# Shaping a minibinder for an archaeal agmatinase

A tryptophan on a helix, with its broad indole ring, is the most distinctive residue at our site on agmatinase from Archaeoglobi. Around it, the site consists largely of loops carrying aromatic, polar and acidic side chains.

Target sequence: MHIDSFFACSNSNFEEAEFIIFGIPFDATQSFKPGSRFAPTAIREASWNLENYSLFFDFNLDFARICDAGNVNVDGGFDRILKNVEDFLGGIDLSKQVPIALGGEHTITYAILKALSLKIDLGEICYVVFDAHFDLRDEFDDSKFNHACTTRRIFELGVGDIVQIGVRSGTKEERIFAEENGIKFFYSWQNFDEVLGEVRKIVKDNPIYLSVDMDVFDPAFAPGVSTPEPFGLNPVVMLRFFEEFSDKVLALDIVEVVPDREGITPMLSAKLIFEFIASRKIKR

Starting binder, a helical design of 90 residues: DDDDIERAVYEFSREVKRLQKEFMRSLKSGEDSEEAYDKFEEQYQELLAEFKKFADENGNDEAFEIAELQEPEMDNFLEFIKNFIKNRDQ

The two are predicted to dock like this:
């Protein structure tokens, strides 16, 4: 796979890295505004415009061992992507390394979790997803493997808990499915301090797979997304989430970025990755 | 002094980031990737040599030992750069 740049502050080979950044530029099922295949490049380019120092966490990123491993090959459709992600993640030591995936559409999260199921017991994992949408449809556009179905497929993988944060769009059927199946969800209009408290009770001491669908943020902060939805979150809440939970996050992905002309959403995405790494380093 | 060593490591790391940005600008401007890599590698080796010289001239055995341990870190870094160029050209 071709890559034009690497994520800023990358400085380590794969084997010795604490954080492994990799791209999955797949967007074949996006329906409204496709283009998330360009996000890994845009996020990498934006990262070079950031300071290497986190003011919030008081940490210099030059002291984290970060590897940008390039992109997974996305040619040949979703079944091929499943295999290629499996092969890539097979080389990661989760006891020492945190994979950080640059999507792509949200379907890539399923591919990553399925690959991780070969290495860890997903029943021990809390899947925490920041997303404006439930993504609990059984099918969309005659496919079970569509971005609108991703959390439904992840539920079927048997993760221990599912926590959806920032929801503000979906069908009554999706809400009822979540309620009937013990999927926890929190609307974007709920008080975030209260949401954080409830998430703490659910997560406890369990590891987190963290997925950040960038459409969770209000379009005023993250306009470069496939399916923008008003009444969204302020990204500052992520600093508080990282402060509380980053030491429990075993893997992170950033998904659904469709690069805006002004580079706002790629810049926010790169900044979130910087702050996650910083928070993880100060907690260890 | 540990503070002097920490400051020297910090400055070295900042200069490496500057070289990375120059490397990326060269690639974006259409310069040959092999030439850009060779320039980057040469500049990196010069920075490393300056860091080692600083440690030696200040008579700090700990700083000198840290400077000598940079060879594996340099190999790690240069392998990352080589892999980047390989993936870019596919």
């Amino acid at each position: 796979m071709h890559i034009d740049s690497f994520f800023a502050c990358s400085n380590s080979n794969f084997e010795e890295a604490e954080f492994i950044i990799f791209g999955i530029p797949f967007d074949a099922t996006q329906s409204f505004k496709p283009g998330s295949r360009f996000a890994p490049t845009a996020i990498r380019e934006a990262s070079w415009n950031l300071e290497n120092y986190s003011l919030f966490f008081d940490f210099n990123l030059d002291f984290a061992r970060i590897c940008d491993a390039g992109n997974v090959n996305v040619d040949g459709g979703f079944d091929r992507i499943l295999k290629n992600v499996e092969d890539f993640l097979g080389g990661i030591d989760l006891s020492k390394q945190v994979p950080i995936a640059l999507g792509g559409e949200h379907t890539i999260t399923y591919a990553i979790l399925k690959a991780l199921s070969l290495k860890i017991d997903l029943g021990e994992i809390c899947y925490v997803v920041f997303d404006a949408h439930f993504d609990l449809r059984d099918e969309f556009d005659d496919s079970k493997f569509n971005h609108a179905c991703t959390t439904r497929r992840i539920f079927e993988l048997g993760v221990g808990d599912i926590v959806q944060i920032g929801v503000r769009s979906g069908t009554k059927e999706e809400r009822i499915f979540a309620e009937e199946n013990g999927i926890k969800f929190f609307y974007s209009w709920q008080n975030f301090d209260e949401v954080l408290g409830e998430v703490r009770k659910i997560v406890k001491d369990n590891p987190i797979y963290l997925s950040v669908d960038m459409d969770v943020f209000d379009p005023a902060f993250a306009p470069g997304v496939s399916t923008p939805e008003p009444f969204g979150l302020n990204p500052v809440v992520m600093l508080r989430f990282f402060e509380e939970f980053s030491d429990k996050v075993l893997a992170l992905d950033i998904v659904e970025v469709v690069p805006d002309r002004e580079g706002i959403t790629p810049m926010l995405s790169a900044k979130l990755i910087f702050e996650f790494i910083a928070s993880r380093k100060i907690k260890r | 002094d540990d503070d002097d060593i920490e400051r020297a490591v910090y400055e070295f790391s900042r200069e490496v980031k500057r070289l990375q940005k120059e490397f990326m600008r060269s690639l974006k401007s259409g310069e040959d990737s092999e030439e850009a890599y060779d320039k980057f590698e040469e500049q990196y080796q010069e920075l490393l040599a300056e860091f080692k010289k600083f440690a030696d001239e200040n008579g700090n055995d700990e700083a000198f030992e840290i400077a000598e341990l940079q060879e594996p870190e340099m190999d790690n870094f240069l392998e990352f750069i080589k892999n980047f160029i390989k993936n870019r050209d596919q």

Every structure and binding effect here is inferred by computation, and none has been observed. At each step a script makes replacements in the best binder so far, the incumbent, and we compare the two. The starting design has no reliably modelled position on the target.

## Binder helix 3 and its neighbours

Problem: What happens when F84Y adds a hydroxyl to a ring in binder helix 3?

Solution: It is predicted to diminish binding, so the starting design stays. Neither version docks convincingly, which leaves no contacts to explain the difference.

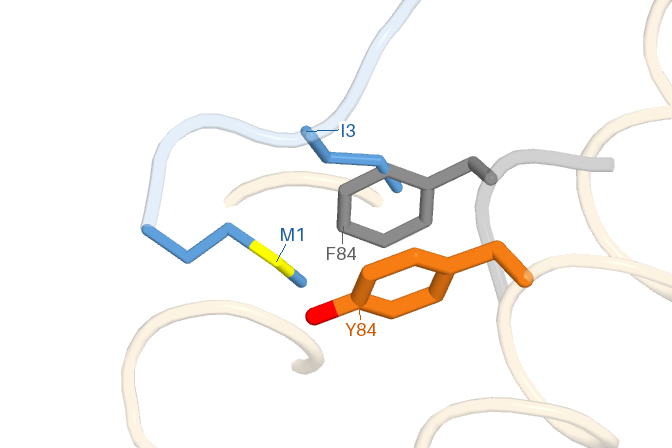
F84Y near target Met1 and Ile3, with the old binder laid onto the new pose, the old side chain gray, the new one orange and target residues blue. Dashes in these pictures mark polar contacts in a single prediction; the discussion ignores those that don't recur across predictions.

Problem: How does R25Q+P72K+F80H fare, with the first replacement in helix 1 and the others in helix 3?

Solution: This is a poorer predicted binder and is set aside. Removing a proline can favor a helix, but the placement remains uncertain and we cannot identify a cause.

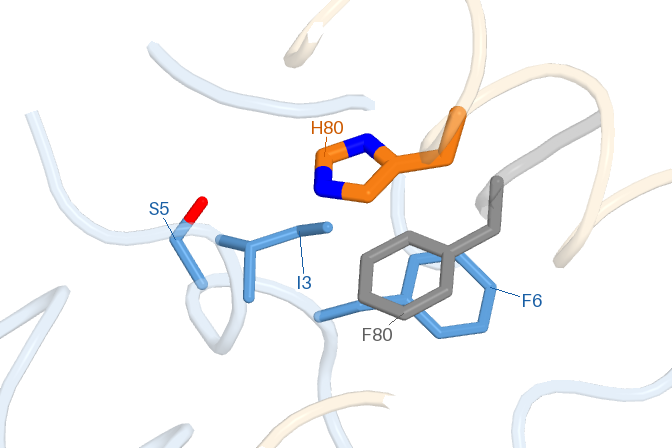
F80H near target Ile3, Ser5 and Phe6, with the old binder laid onto the new pose.

Problem: What about Q20K+F80H+F84M, which puts a lysine in helix 1 and exchanges two phenylalanines in helix 3?

Solution: The combination is expected to be a weaker binder, and the incumbent stands. Again, there is no trustworthy complex to interpret.

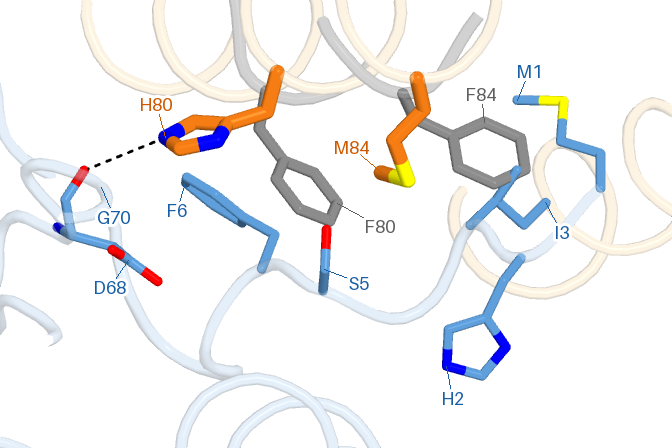
F80H+F84M near target Ile3, Ser5, Phe6 and Asp68, with the old binder laid onto the new pose.

Problem: What does L69W, a larger hydrophobic side chain in helix 3, do?

Solution: It is predicted to boost binding and becomes the incumbent. The binder now has a credible pose, with its Trp69 against target Phe63. The indole probably offers that ring more surface than leucine could, helping to anchor the helix.

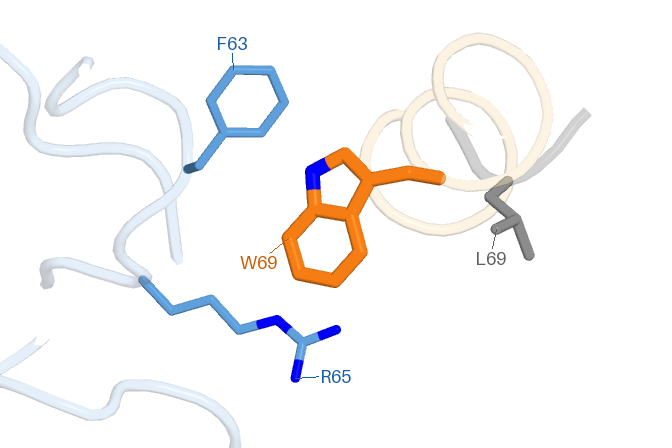
L69W beside target Phe63 and Arg65, with the old binder laid onto the new pose.

## Binder positions 20, 21, 80 and 84

Problem: Where does K21Y+F80V+F84L lead, adding a ring to helix 1 and removing two from helix 3?

Solution: It is predicted to weaken binding and is dropped. In the incumbent, binder Lys21 lies against target Trp48 and hydrogen-bonds to its backbone. Binder Phe80 and Phe84 both touch target Phe6, with Phe80 also reaching target Cys67 and Asp68. The variant has no dependable pose. Smaller side chains may cover this patch poorly, but the three effects cannot be separated.

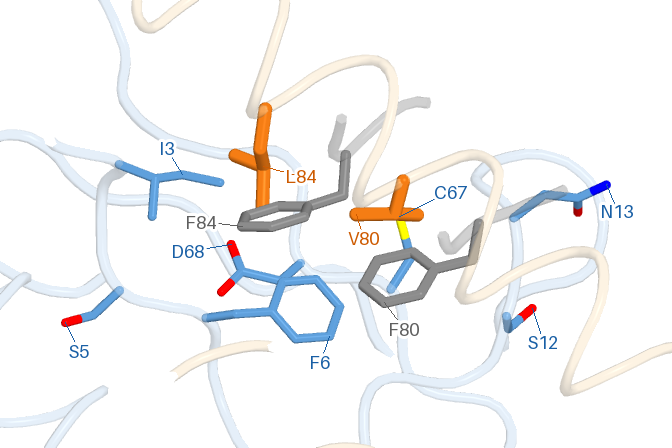
F80V+F84L near target Ile3, Phe6, Cys67 and Asp68.

Problem: What does Q20K do by itself in helix 1?

Solution: The variant is expected to be a stronger binder, and we carry it forward. Like the glutamine, binder Lys20 rests on target Phe6 and Trp48, but it adds a hydrogen bond to the backbone of target Ser10. Its long chain seems suited to passing the rings and presenting an amine beyond them. Binder Met24 also gains contact with target Trp48, and binder Arg88 with target His2. The earlier step containing Q20K had different companions and lacked Trp69.

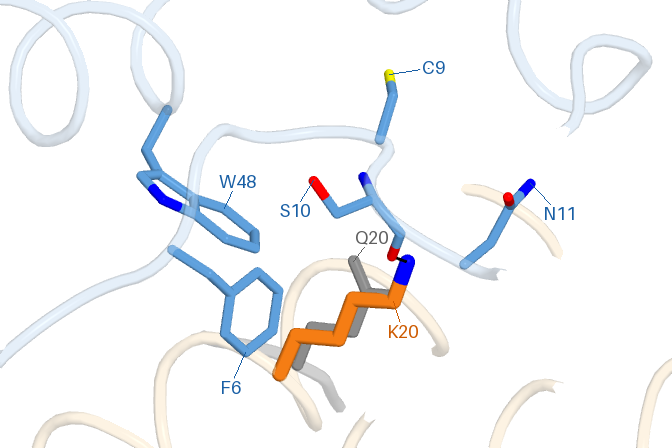
Q20K among target Phe6, Ser10 and Trp48.

## Binder position 76 and the flanking helix surfaces

Problem: What follows when N76G removes a side chain from helix 3?

Solution: Binding is predicted to weaken, so Asn76 stays. This binder residue nestles against target Ser12, Asn13 and Glu16 and hydrogen-bonds to them. Glycine keeps only a backbone bond to Asn13, and binder Arg88 loses its packing against target His2. The amide probably suits this polar patch, and glycine may also loosen the helix.

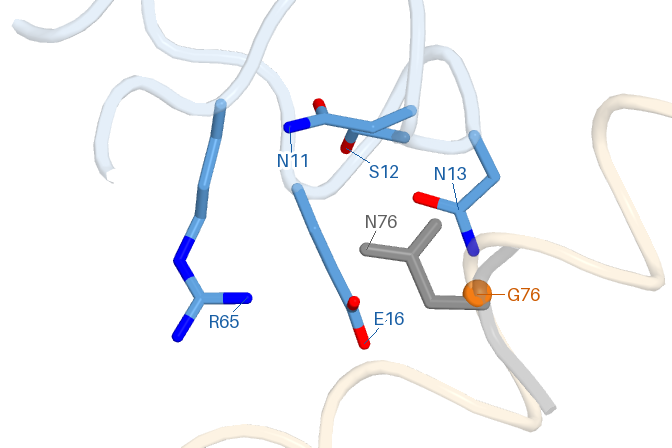
N76G beside target Ser12, Asn13 and Glu16.

Problem: How does K17Y+N76Y+R88L compare, spanning helix 1, helix 3 and the tail?

Solution: It is a far poorer predicted binder and is discarded. Binder Lys17 had bonded to the backbone of target Trp48 and Leu50, Asn76 had its polar network, and Arg88 formed a salt bridge with target Asp4. The variant cannot be placed with confidence. Losing these polar links is a plausible cause, though no single replacement can be blamed.

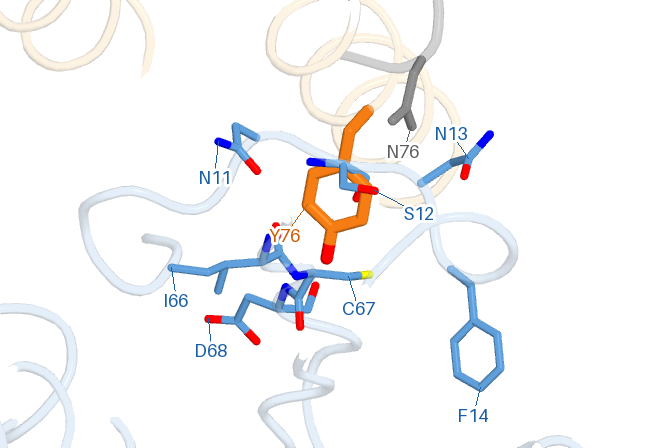
N76Y near target Asn11, Ser12 and Asn13, with the variant laid onto the earlier design's pose.

Problem: What comes of L27W+Q70F+E73Q, which adds a ring to each of helices 1 and 3 and removes a negative charge?

Solution: The set is predicted to boost binding greatly and becomes the incumbent. Binder positions 27 and 70 previously made no lasting target contact. Now Trp27 hydrogen-bonds to the backbone of target Asp4, and Phe70 lies against target Phe63. Binder Glu73 had leaned on target Arg65, whereas Gln73 touches target Asn11 and bonds to the backbone of target Asp62 and Ala64. An amide can donate hydrogen bonds where a carboxylate cannot, which may help, although the credit belongs to the set.

Elsewhere, binder Ser13 gains a bond to target Asn60, and binder Phe77 meets target Phe6 and Ser10. Some contacts lapse, including the bond from binder Asn76 to target Ser12.

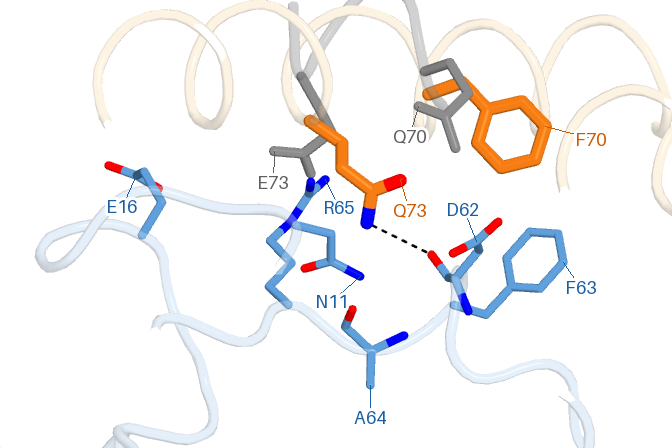
Q70F+E73Q near target Asn11, Asp62, Phe63, Ala64 and Arg65.

## The binder face toward the target's N-terminal loop

Problem: What is the effect of D1S+N76G+F80H, at the binder's first residue and in helix 3?

Solution: It is expected to be a much weaker binder, and the incumbent stays. Binder position 1 makes no stable contact either way. Gly76 only grazes target Ser12 and Asn13. His80 keeps target Cys67, touches Asn13 and bonds to the Asp68 backbone, but gives up Phe6. Binder Trp27 also trades its bond to target Asp4 for one to Ile3. The new polar contacts apparently do not repay the lost packing.

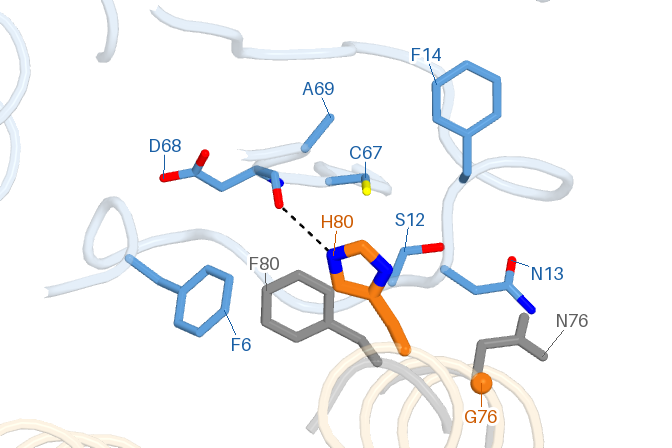
N76G+F80H near target Phe6, Ser12, Asn13, Cys67 and Asp68.

Problem: With Trp27, Phe70 and Gln73 in place, how does K21F+F80H+F84M fare across helices 1 and 3?

Solution: It is predicted to diminish binding sharply and is not kept. The incumbent's Lys21 rests on target Trp48, while its Phe80 and Phe84 both contact target Phe6. The variant has no reliable pose. Disturbing both aromatic contacts at once may be too costly.

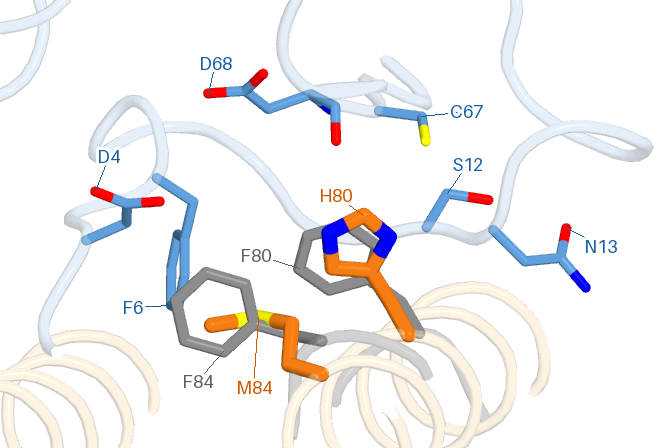
F80H+F84M near target Asp4, Phe6 and Cys67, with the variant laid onto the earlier design's pose.

Problem: What about K21Y+N76L+F84Y, which puts a tyrosine in each of those helices and a leucine at position 76?

Solution: This is a much poorer predicted binder, so we keep the incumbent. Binder Tyr21 still touches target Trp48, and Leu76 retains target Ser12 and Glu16, with a backbone bond to Asn13. Tyr84 keeps target Phe6 but leaves Asp4 for Ile3 and Ser5, bonding to the Ser5 backbone. These local changes hardly explain so large a drop. Losses elsewhere may matter: binder Phe23 leaves target Phe6, and binder Trp27 and Gln73 lose their bonds to target Asp4 and Asp62, respectively.

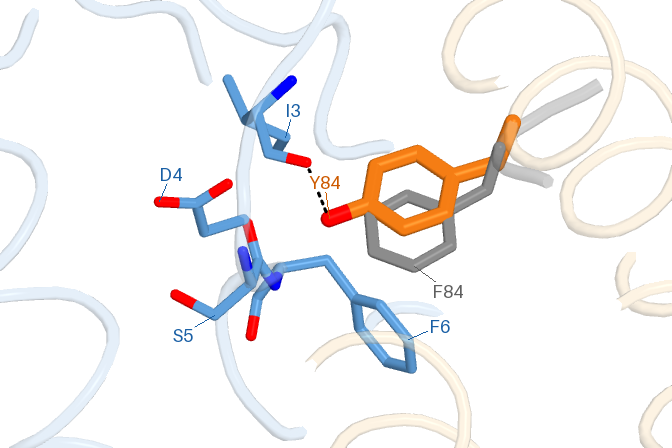
F84Y beside target Ile3, Asp4, Ser5 and Phe6.

Problem: What does F23M in helix 1 do together with N76R+E79I in helix 3?

Solution: The trio is predicted to weaken binding substantially and is set aside. Binder Met23 lacks the phenylalanine's contact with target Phe6. Arg76 forms a salt bridge with target Glu16 but sits close to the like charge of target Arg65. Ile79 touches target Asn13 without the hydrogen bond that glutamate made. Binder Ser13, Trp27 and Gln73 also lose hydrogen bonds. Together, these costs seem to outweigh the salt bridge.

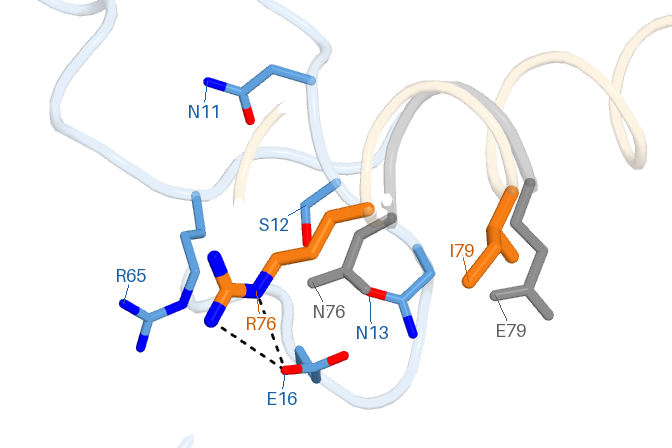
N76R+E79I near target Asn13, Glu16 and Arg65.

Problem: Does I81L, an exchange of isomers in helix 3, make a difference?

Solution: Predicted binding is essentially unchanged, and the incumbent keeps Ile81. Either side chain rests on target Phe6, suggesting that both shapes fit, although binder Phe23 loses its contact with that ring.

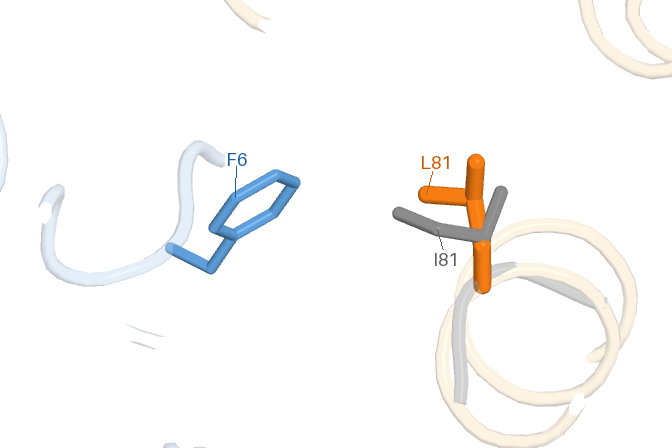
I81L beside target Phe6.

## What the target wants

The best design carries Q20K+L27W+L69W+Q70F+E73Q. It is a far better predicted binder than the start, with a confidently modelled interface.

Final sequence: DDDDIERAVYEFSREVKRLKKEFMRSWKSGEDSEEAYDKFEEQYQELLAEFKKFADENGNDEAFEIAEWFEPQMDNFLEFIKNFIKNRDQ

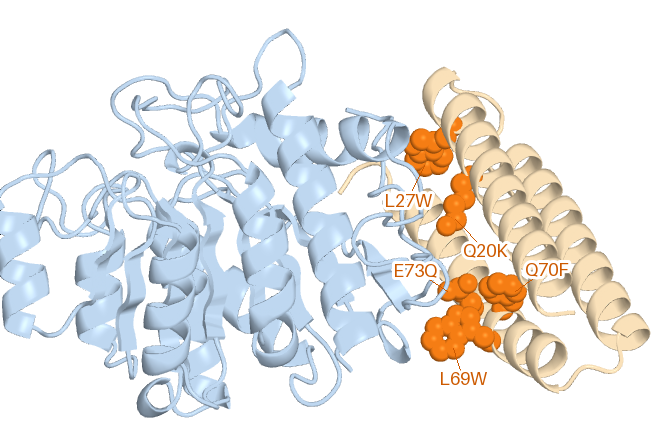
The final complex, with the target pale blue, the binder pale orange and side chains that differ from the start shown as orange spheres.

The predictions favor hydrophobic cover for the target's aromatic rings. Target Phe63 takes binder Trp69 and Phe70, supported by Val9 and Ile66. Target Phe6 gathers binder Phe23, Met24, Phe77, Phe80, Phe84 and either isoleucine or leucine at position 81. Target Trp48 meets the long side chains of binder Lys20, Lys21 and Met24.

They also favor hydrogen-bond donors aimed at the target's backbone: binder Lys17 to Leu50, Lys20 to Ser10, Trp27 to Asp4, and Gln73 to Asp62 and Ala64. The compact amide of binder Asn76 suits target Ser12, Asn13 and Glu16. Binder Glu79 bonds to target Asn13, and binder Lys28 pairs with target Glu45.

The predictions argue against glycine at binder position 76. Bulkier residues there, rings at 17 or 21, and substitutes for Phe23, Phe80 or Phe84 also fared poorly, though those cautions rest mostly on combined replacements.